# Side-chain changes in a minibinder against an Enterobacteriaceae kinase

The surface that the binder covers on this Enterobacteriaceae kinase centres on an exposed β-strand edge, flanked by largely hydrophobic helical faces and a few charged residues. The 77-residue binder pairs its fourth strand with that edge, while its helix, neighbouring strands and N-terminal loop spread over the surrounding helices.

Target sequence: MEWLEELQDVTPFIDFGPRIGDIPDALLARTMACRPLVSLNRQEAEIAAERFALSAEITTLGKQWQEKFAAPLIVRLDKEGAWYFSNDASGCIPAFPTQVVDTIGAGDSHAGGVLAGLASGLPLADAVLLGNAVASWVVGHRGGDCAPTREELLLAHKNV

Starting binder: MTFPELPPPADDDRALVRAAVAAMRRVGDVVVRPHPDYFELRYRPNRPGRRPEIIRVSILRLDDGTPIPIYLFRPAR

Modelled complex:
Amino acid sequence: MEWLEELQDVTPFIDFGPRIGDIPDALLARTMACRPLVSLNRQEAEIAAERFALSAEITTLGKQWQEKFAAPLIVRLDKEGAWYFSNDASGCIPAFPTQVVDTIGAGDSHAGGVLAGLASGLPLADAVLLGNAVASWVVGHRGGDCAPTREELLLAHKNV
Amino acid sequence: MTFPELPPPADDDRALVRAAVAAMRRVGDVVVRPHPDYFELRYRPNRPGRRPEIIRVSILRLDDGTPIPIYLFRPAR
Repeated sequence: MEWLEELQDVTPFIDFGPRIGDIPDALLARTMACRPLVSLNRQEAEIAAERFALSAEITTLGKQWQEKFAAPLIVRLDKEGAWYFSNDASGCIPAFPTQVVDTIGAGDSHAGGVLAGLASGLPLADAVLLGNAVASWVVGHRGGDCAPTREELLLAHKNV
Repeated sequence: MTFPELPPPADDDRALVRAAVAAMRRVGDVVVRPHPDYFELRYRPNRPGRRPEIIRVSILRLDDGTPIPIYLFRPAR
């Protein structure tokens, strides 16, 4: 049972993706009982809202999500940025302006930025800002030579 | 907290996290380590004195075999 002992004090992070509507009810309920950090785009949030009988309006959805699941939520809104909701705070984190070249991989890149931020000890709001920064660079630079450097990402997320 | 026991990942499931790992590598170092029951992402921020953090990846599978990665991380202390 080595891995169970190593799972103490961990939080699941899940980006369900477009298949959020296809997860069986029992499995979804067991998953949500673990109080995961969930990340959804706008369409996925609408599907989740319908499945859980919650409002599709983003700020109301976030309040109801906290009441129902006591678990954090990220709703990604493309050029409008991303909302986060937790038990003690919520807010909208603006997107980084960019000329969109290719949206492939944007959601997964956002997830990677959030994970890096949380693993670095950043609060959720700053982790979401880092996710926005990485996703913005991916959608603006895919197919080009202009991937952001670590310095450029650090400057973008510092909020100094 | 207990998470449902999930089947071991398949050898090709590591591709599912490729974009997330690439994003993490913009701000730190990541080594992907296999394990019989999950993958580990060993993440080290680019700040001196930080210990590596372990993120585990388990795979949630739908009935048609569609995989969804679940990242298990330790919250900030």

All structures and binding outcomes described here are computed predictions, not measurements. Each step applies changes to the template, the best binder so far, and is judged against it.

## Step 1: Y43F + P45V

Per the prediction, Y43F + P45V appears to be neutral, and the starting design remains the template. On the binder's second strand, Phe43 lies against target Ala116 and Ala119 as the tyrosine does, and Val45 takes over the proline's contact with target Ser120. The tyrosine hydroxyl seems dispensable on this patch of small side chains.

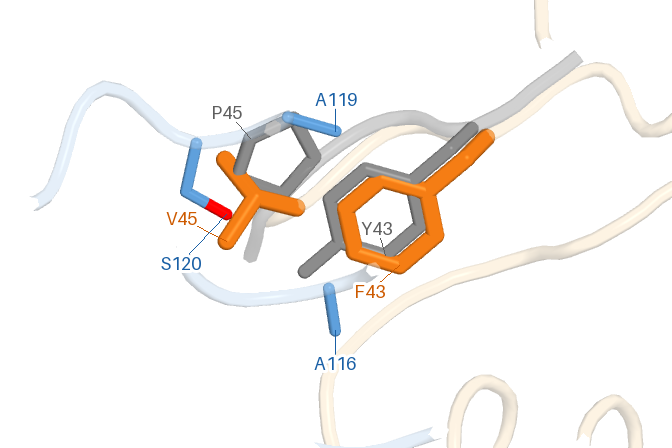
Y43F + P45V beside target Ala116, Ala119 and Ser120, with old side chains gray, new ones orange and target residues blue. In every panel, a dashed line is a polar contact in that particular model; some don't hold up in repeat predictions, and the text doesn't count them.

## Step 2: Y38W + Y71M + A76V

What Y38W + Y71M + A76V produces is weaker predicted binding, so the template stands. On the second strand, Trp38 loses the tyrosine's contact with target Trp3. On the fourth, Met71 keeps the backbone hydrogen bond to target Phe13 and the contact with Leu115, but no longer packs against Phe13. Loop residue 76 still meets target Gly121. Either lost aromatic contact could explain the decline.

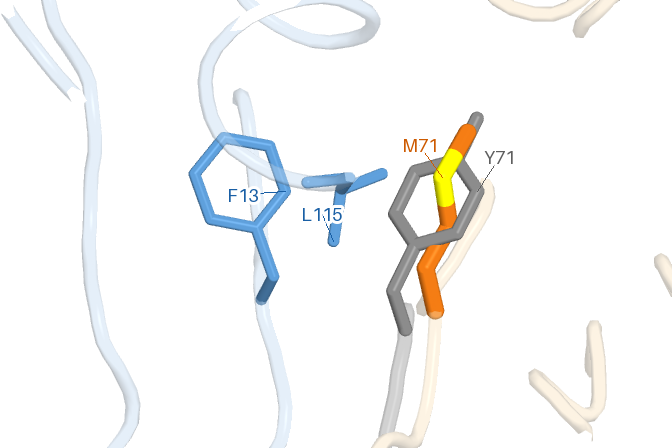
Y71M beside target Phe13 and Leu115.

## Step 3: E53Q + D63E + L72I

Upon E53Q + D63E + L72I, the complex is predicted to form about as readily, and the changes are not kept. Gln53, on the third strand, preserves contact with target Ala119, while loop residue Glu63 has no lasting partner. On the fourth strand, Ile72 meets target Trp3 and Val10 where leucine meets Pro12, apparently an even exchange of hydrophobic contacts.

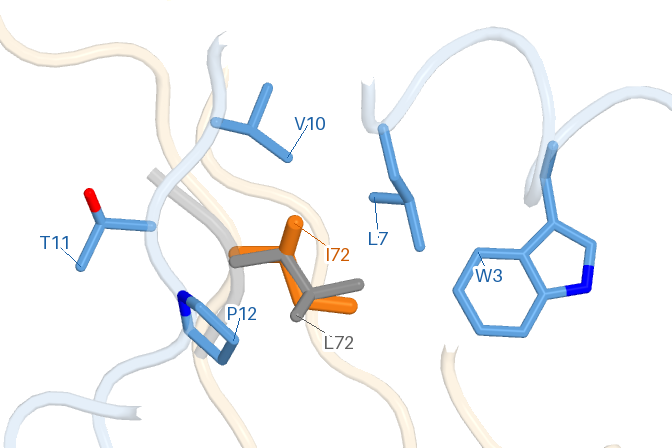
L72I among target Trp3, Leu7, Val10 and Pro12.

## Step 4: P4A + D29P + P75A

Against the template, P4A + D29P + P75A is predicted to leave binding essentially unchanged, and is set aside. In the N-terminal loop, position 4 trades target Arg30 for Trp3. Position 29, on the first strand, still lacks a stable contact, and position 75, in the tail, only grazes target Asp9 and Thr11 in either form. Neither of the replaced prolines seems essential.

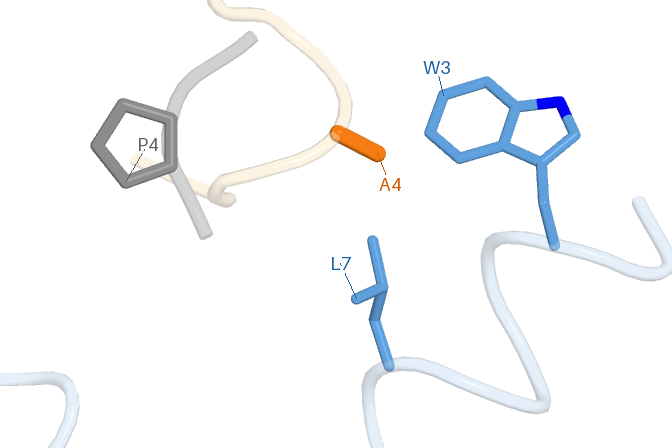
P4A near target Trp3 and Leu7, with the old binder superimposed on the new pose.

## Step 5: A10R + F73Y

A10R + F73Y produces tighter predicted binding and becomes the template. Loop position 10 has no persistent target contact before or after. On the fourth strand, Tyr73 reproduces the phenylalanine's backbone hydrogen bond to target Thr11 and its packing against Thr11, Phe13 and Leu118. The contacts do not explain the gain, and neither change can be credited alone.

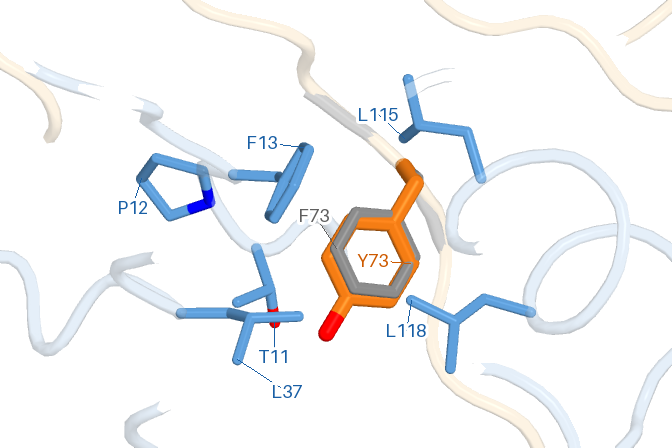
F73Y beside target Thr11, Phe13, Leu37 and Leu118.

## Step 6: I70P + A76L

In the I70P + A76L variant, predicted recognition of the target is far poorer, and the template is retained. Ile70 rests on target Pro12 and Ile14, whereas Pro70 reaches only Ile14. In the tail, Leu76 adds target Ala119 to the Gly121 contact. Proline has a constrained backbone and no amide hydrogen, so it plausibly distorts the binder's pairing strand, although a cost from Leu76 cannot be excluded.

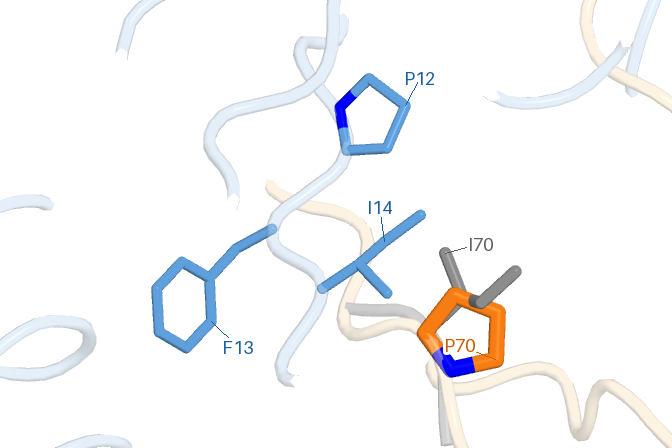
I70P alongside target Pro12, Phe13 and Ile14.

## Step 7: T2D + L72F

As modelled, T2D + L72F appears to boost binding, and both changes are carried forward. Where Thr2 merely brushes target Cys34, Asp2 forms a salt bridge from the N-terminal loop to target Arg30. Phe72 keeps the leucine's contacts with target Val10 and Pro12 and extends to Trp3 and Leu4. The larger ring may better fill the hydrophobic space between the target's first helix and its strand, though either change could be responsible.

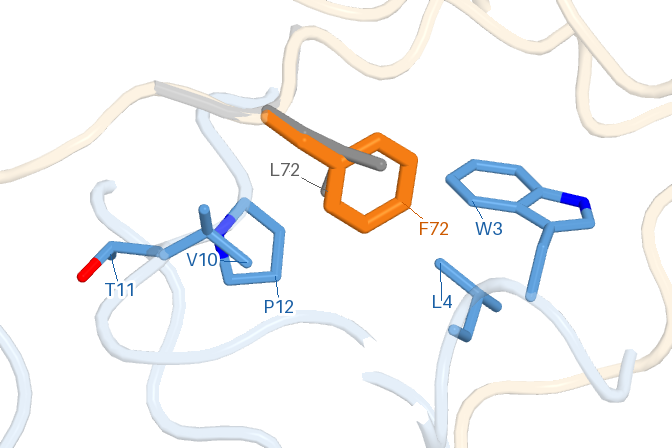
L72F among target Trp3, Leu4, Val10 and Pro12.

## Step 8: P7V + I55V + P69I

What P7V + I55V + P69I yields is weaker computed binding, and it is discarded. On the third strand, shortening Ile55 to valine leaves only a glancing contact with target Leu115. Positions 7, in the N-terminal loop, and 69, on the fourth strand, hardly engage the target in either form. The cost may lie in the thinner packing or in losing the rigidity of the prolines.

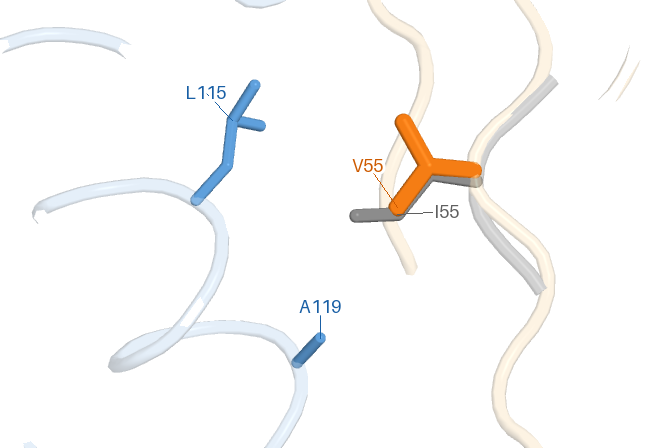
I55V facing target Leu115 and Ala119.

## Step 9: D37E + F72L

Upon D37E + F72L, the complex is expected to form less readily, so the template holds. Loop residue Asp37 lies against target Trp3, a contact that glutamate does not sustain. Leu72 still meets target Trp3, Val10 and Pro12 but misses Leu4, and binder Tyr73 loses target Leu37. Together with step 7, this suggests a preference for phenylalanine at position 72, although neither step isolates it.

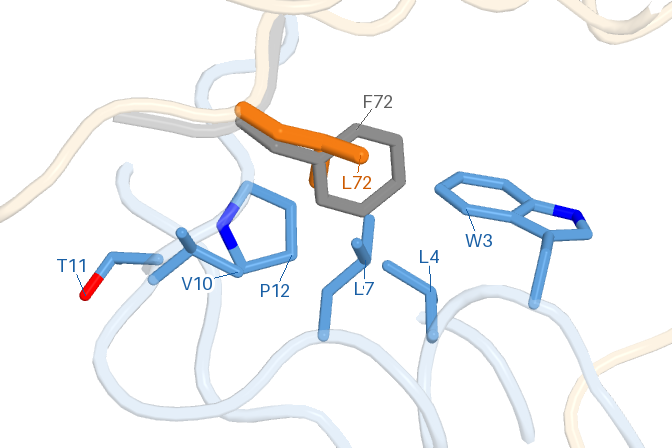
F72L among target Trp3, Leu4, Val10 and Pro12.

## Step 10: A20P + Y71F + P75R

A20P + Y71F + P75R is predicted to leave the binder about as effective as the template, which stays. Pro20, in the helix, settles against target Asp108, which alanine only skims. Phe71 retains the backbone hydrogen bond to target Phe13 and the packing against Phe13 and Leu115. Arg75 gives up the proline's contact with target Val10 at no evident net cost.

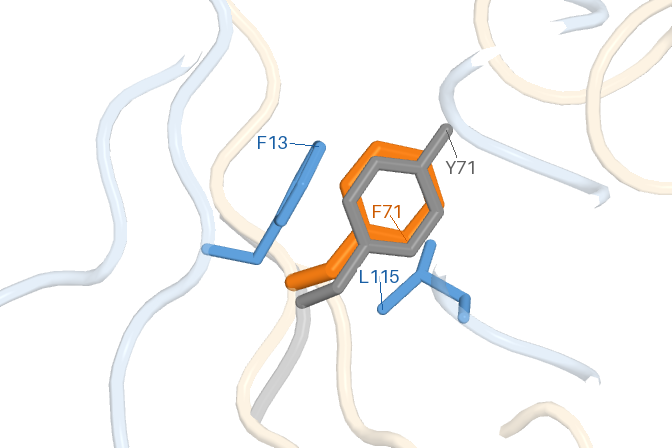
Y71F beside target Phe13 and Leu115.

## Step 11: Y71F + P75R

Y71F + P75R produces roughly equivalent predicted binding and is not adopted. Phe71 again reproduces the tyrosine's contacts, while Arg75 leaves target Val10 and finds no stable partner. Since this variant differs from the previous one only at position 20, the helix proline there appears to have little effect.

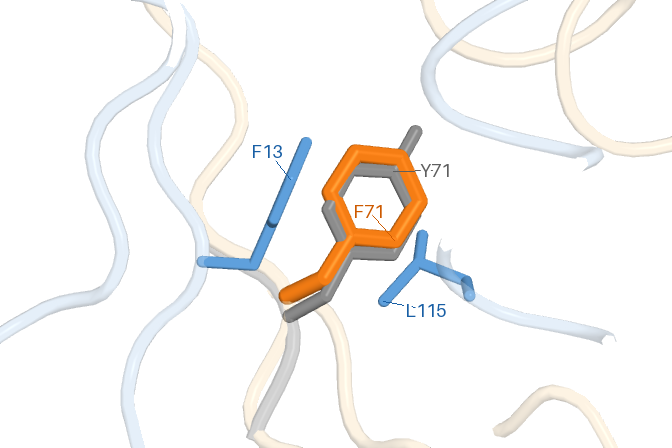
Y71F with target Phe13 and Leu115.

## Step 12: A19F + Y71F

In the A19F + Y71F variant, modelled recognition is about equal to that of the template, which is kept. Helix residue Ala19 touches target Asp108, and Phe19 additionally reaches Ile104, Gly105 and Gly144. Phe71 behaves as before. The wider footprint brings no clear benefit, perhaps because glycines offer a large ring little hydrophobic enclosure.

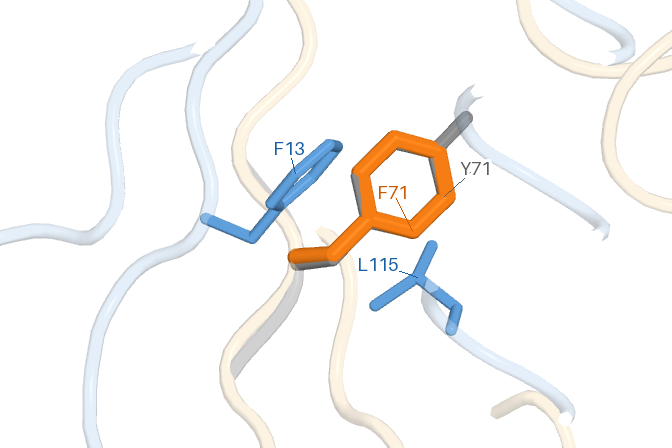
Y71F next to target Phe13 and Leu115.

## Step 13: Y43F + Y71F

Per the prediction, Y43F + Y71F appears neutral, leaving the template in place. Phe43 forfeits the hydrogen bond that Tyr43 makes to target Ser120 in this template, but still covers Ala116 and Ala119. Phe71 stays on target Phe13 and Leu115. At both positions the ring seems to matter more than the hydroxyl, though a new salt bridge from binder Arg56 to target Glu6 could mask a small loss.

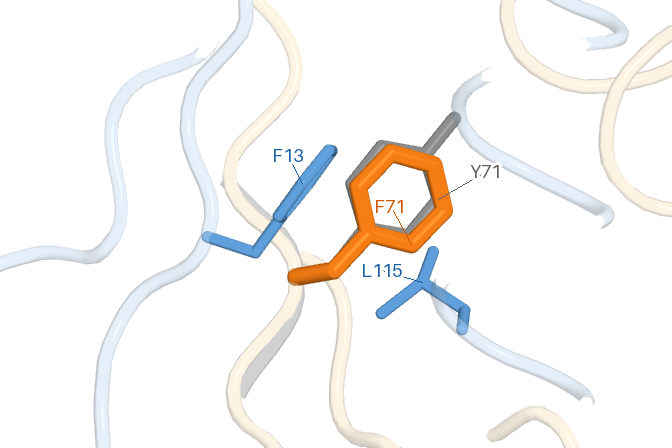
Y71F alongside target Phe13 and Leu115.

## Step 14: L60K + F72Y

What L60K + F72Y produces is weaker predicted binding, and both changes are dropped. Lys60, on the third strand, still contacts target Leu27 but brings a charge to that nonpolar side chain. Tyr72 keeps target Val10 and Pro12 while exchanging Trp3 and Leu4 for Leu7. Each change adds polarity at a hydrophobic site, and either could account for the loss.

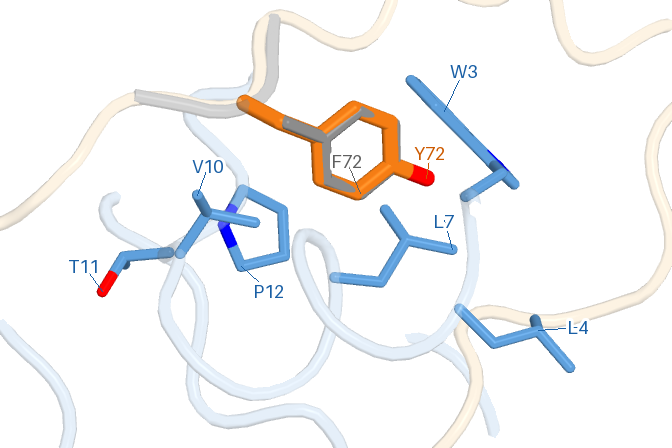
F72Y among target Trp3, Leu4, Leu7, Val10 and Pro12.

## Step 15: E53Q + R56Y + L60M

Upon E53Q + R56Y + L60M, the complex is predicted to form more readily, and this variant becomes the template. All three third-strand positions keep their target partners: Ala119 for Gln53, Trp3 and Leu7 for Tyr56, and Leu27 for Met60. The binder's N-terminal loop gains contacts with target Met1 and Leu4, while some others lapse, including the hydrogen bond from binder Tyr43 to target Ser120.

Tyrosine plausibly suits its nonpolar neighbours better than arginine does, and flexible methionine may adapt well to target Leu27. E53Q also appears in the neutral step 3, which hints that the gain lies with the other changes.

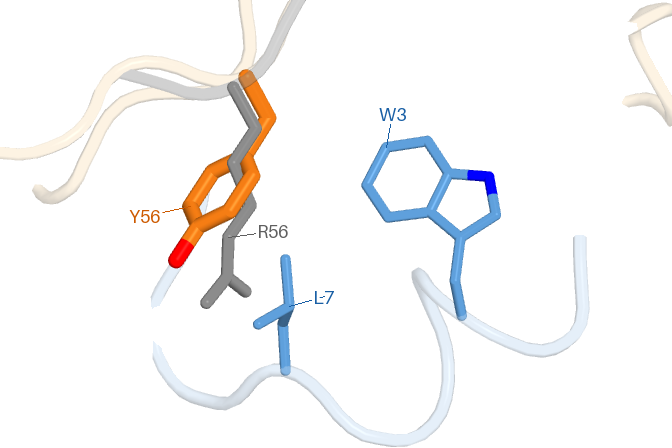
R56Y beside target Trp3 and Leu7.

## Step 16: D2H + E5D + I68V

Against the template, D2H + E5D + I68V is predicted to leave binding much the same, and is not kept. His2 replaces the salt bridge to target Arg30 with a hydrogen bond to target Glu5. Binder Asp5 preserves the hydrogen bond to the backbone of target Met1, and fourth-strand position 68 shifts from target Ile23 to Phe16. The salt bridge introduced in step 7 thus seems replaceable.

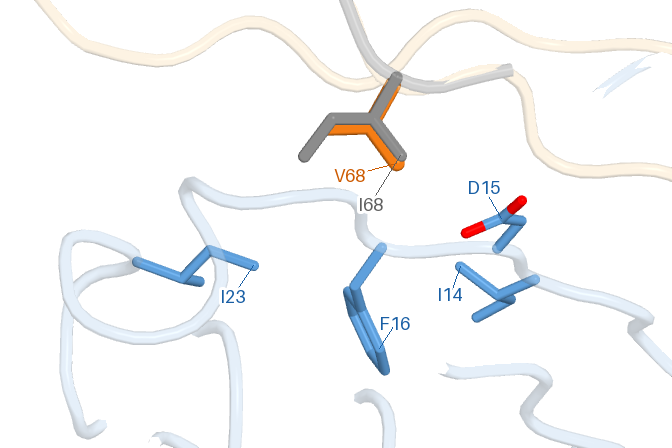
I68V near target Ile14, Phe16 and Ile23.

## Step 17: R50K + P75I

R50K + P75I gives comparable computed binding, so the template is unchanged. Like arginine, loop residue Lys50 donates a hydrogen bond to the backbone of target Ser120, and it also rests against that residue. Ile75 loses the proline's contact with target Thr11 and scarcely reaches Leu118. Either basic side chain appears adequate at position 50.

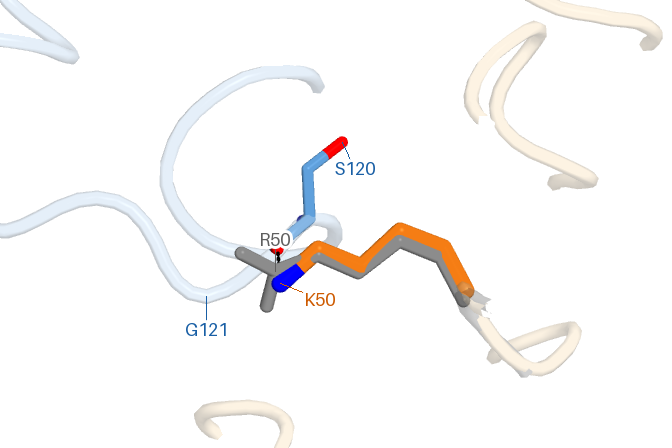
R50K beside target Ser120 and Gly121.

## Step 18: R18M + Y73S

In the R18M + Y73S variant, predicted recognition is poorer, and the changes are discarded. Helix position 18 has no sustained target contact in either form. Ser73 retains the backbone hydrogen bond to target Thr11 but loses the ring's packing against Thr11, Phe13 and Leu118. That loss is the likelier cause, suggesting that strand pairing needs side-chain support.

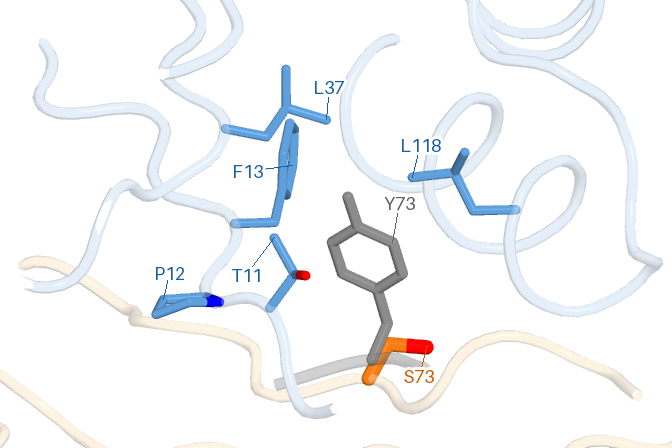
Y73S beside target Thr11, Phe13, Leu37 and Leu118.

## Step 19: F3R + R18V

As modelled, F3R + R18V appears to compromise binding, and the template stands. From the N-terminal loop, Phe3 nestles among target Met1, Leu4, Pro12, Ile14, Thr31 and Cys34, of which Arg3 keeps only Met1 and Cys34. The binder's own Met1 also loses target Leu4, Val10 and Pro12. Position 18 remains unengaged, so the probable cause is a charged group replacing a ring in a hydrophobic pocket.

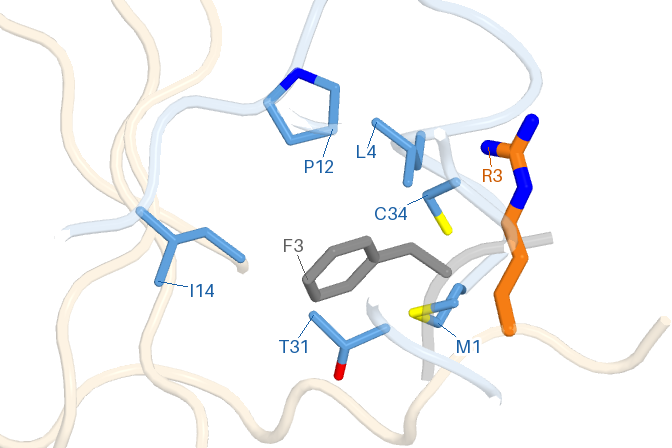
F3R among target Met1, Leu4, Pro12, Ile14, Thr31 and Cys34.

## The resulting design: T2D + A10R + E53Q + R56Y + L60M + L72F + F73Y

The best design combines steps 5, 7 and 15. It is predicted to bind far better than the starting design, with a confidently modelled interface.

Final binder: MDFPELPPPRDDDRALVRAAVAAMRRVGDVVVRPHPDYFELRYRPNRPGRRPQIIYVSIMRLDDGTPIPIYFYRPAR

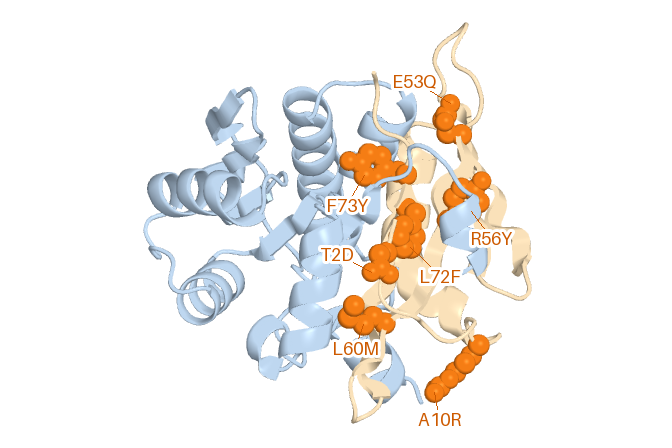
The whole final complex, with the target pale blue, the binder pale orange and side chains that differ from the start as orange spheres.

## What the target wants from a binder

The predictions favor a strand that pairs with target Thr11 and Phe13 and carries aromatic rings at binder positions 71 to 73. Position 71 accepts tyrosine or phenylalanine, and the best design has phenylalanine at 72 and tyrosine at 73. Binder Phe3 appears to provide another anchor, in the pocket around target Pro12, Ile14 and Thr31.

Around this core, the favored side chains are uncharged and largely hydrophobic: a ring at 43 over target Ala116 and Ala119, isoleucine at 55 against Leu115, tyrosine at 56 beside Trp3 and Leu7, and methionine at 60 against Leu27. The polar contacts at binder positions 2, 5 and 50 tolerate alternatives, and position 75 is permissive.

The predictions argue most strongly against the pairing of proline at 70 with leucine at 76, the proline being the likelier liability. They also disfavor removing rings at 3 or 71 to 73, shortening Ile55, adding polarity at 60 or 72, and losing the contacts of positions 37 and 38 with target Trp3. Because the changes come in groups, these single-position preferences remain inferences.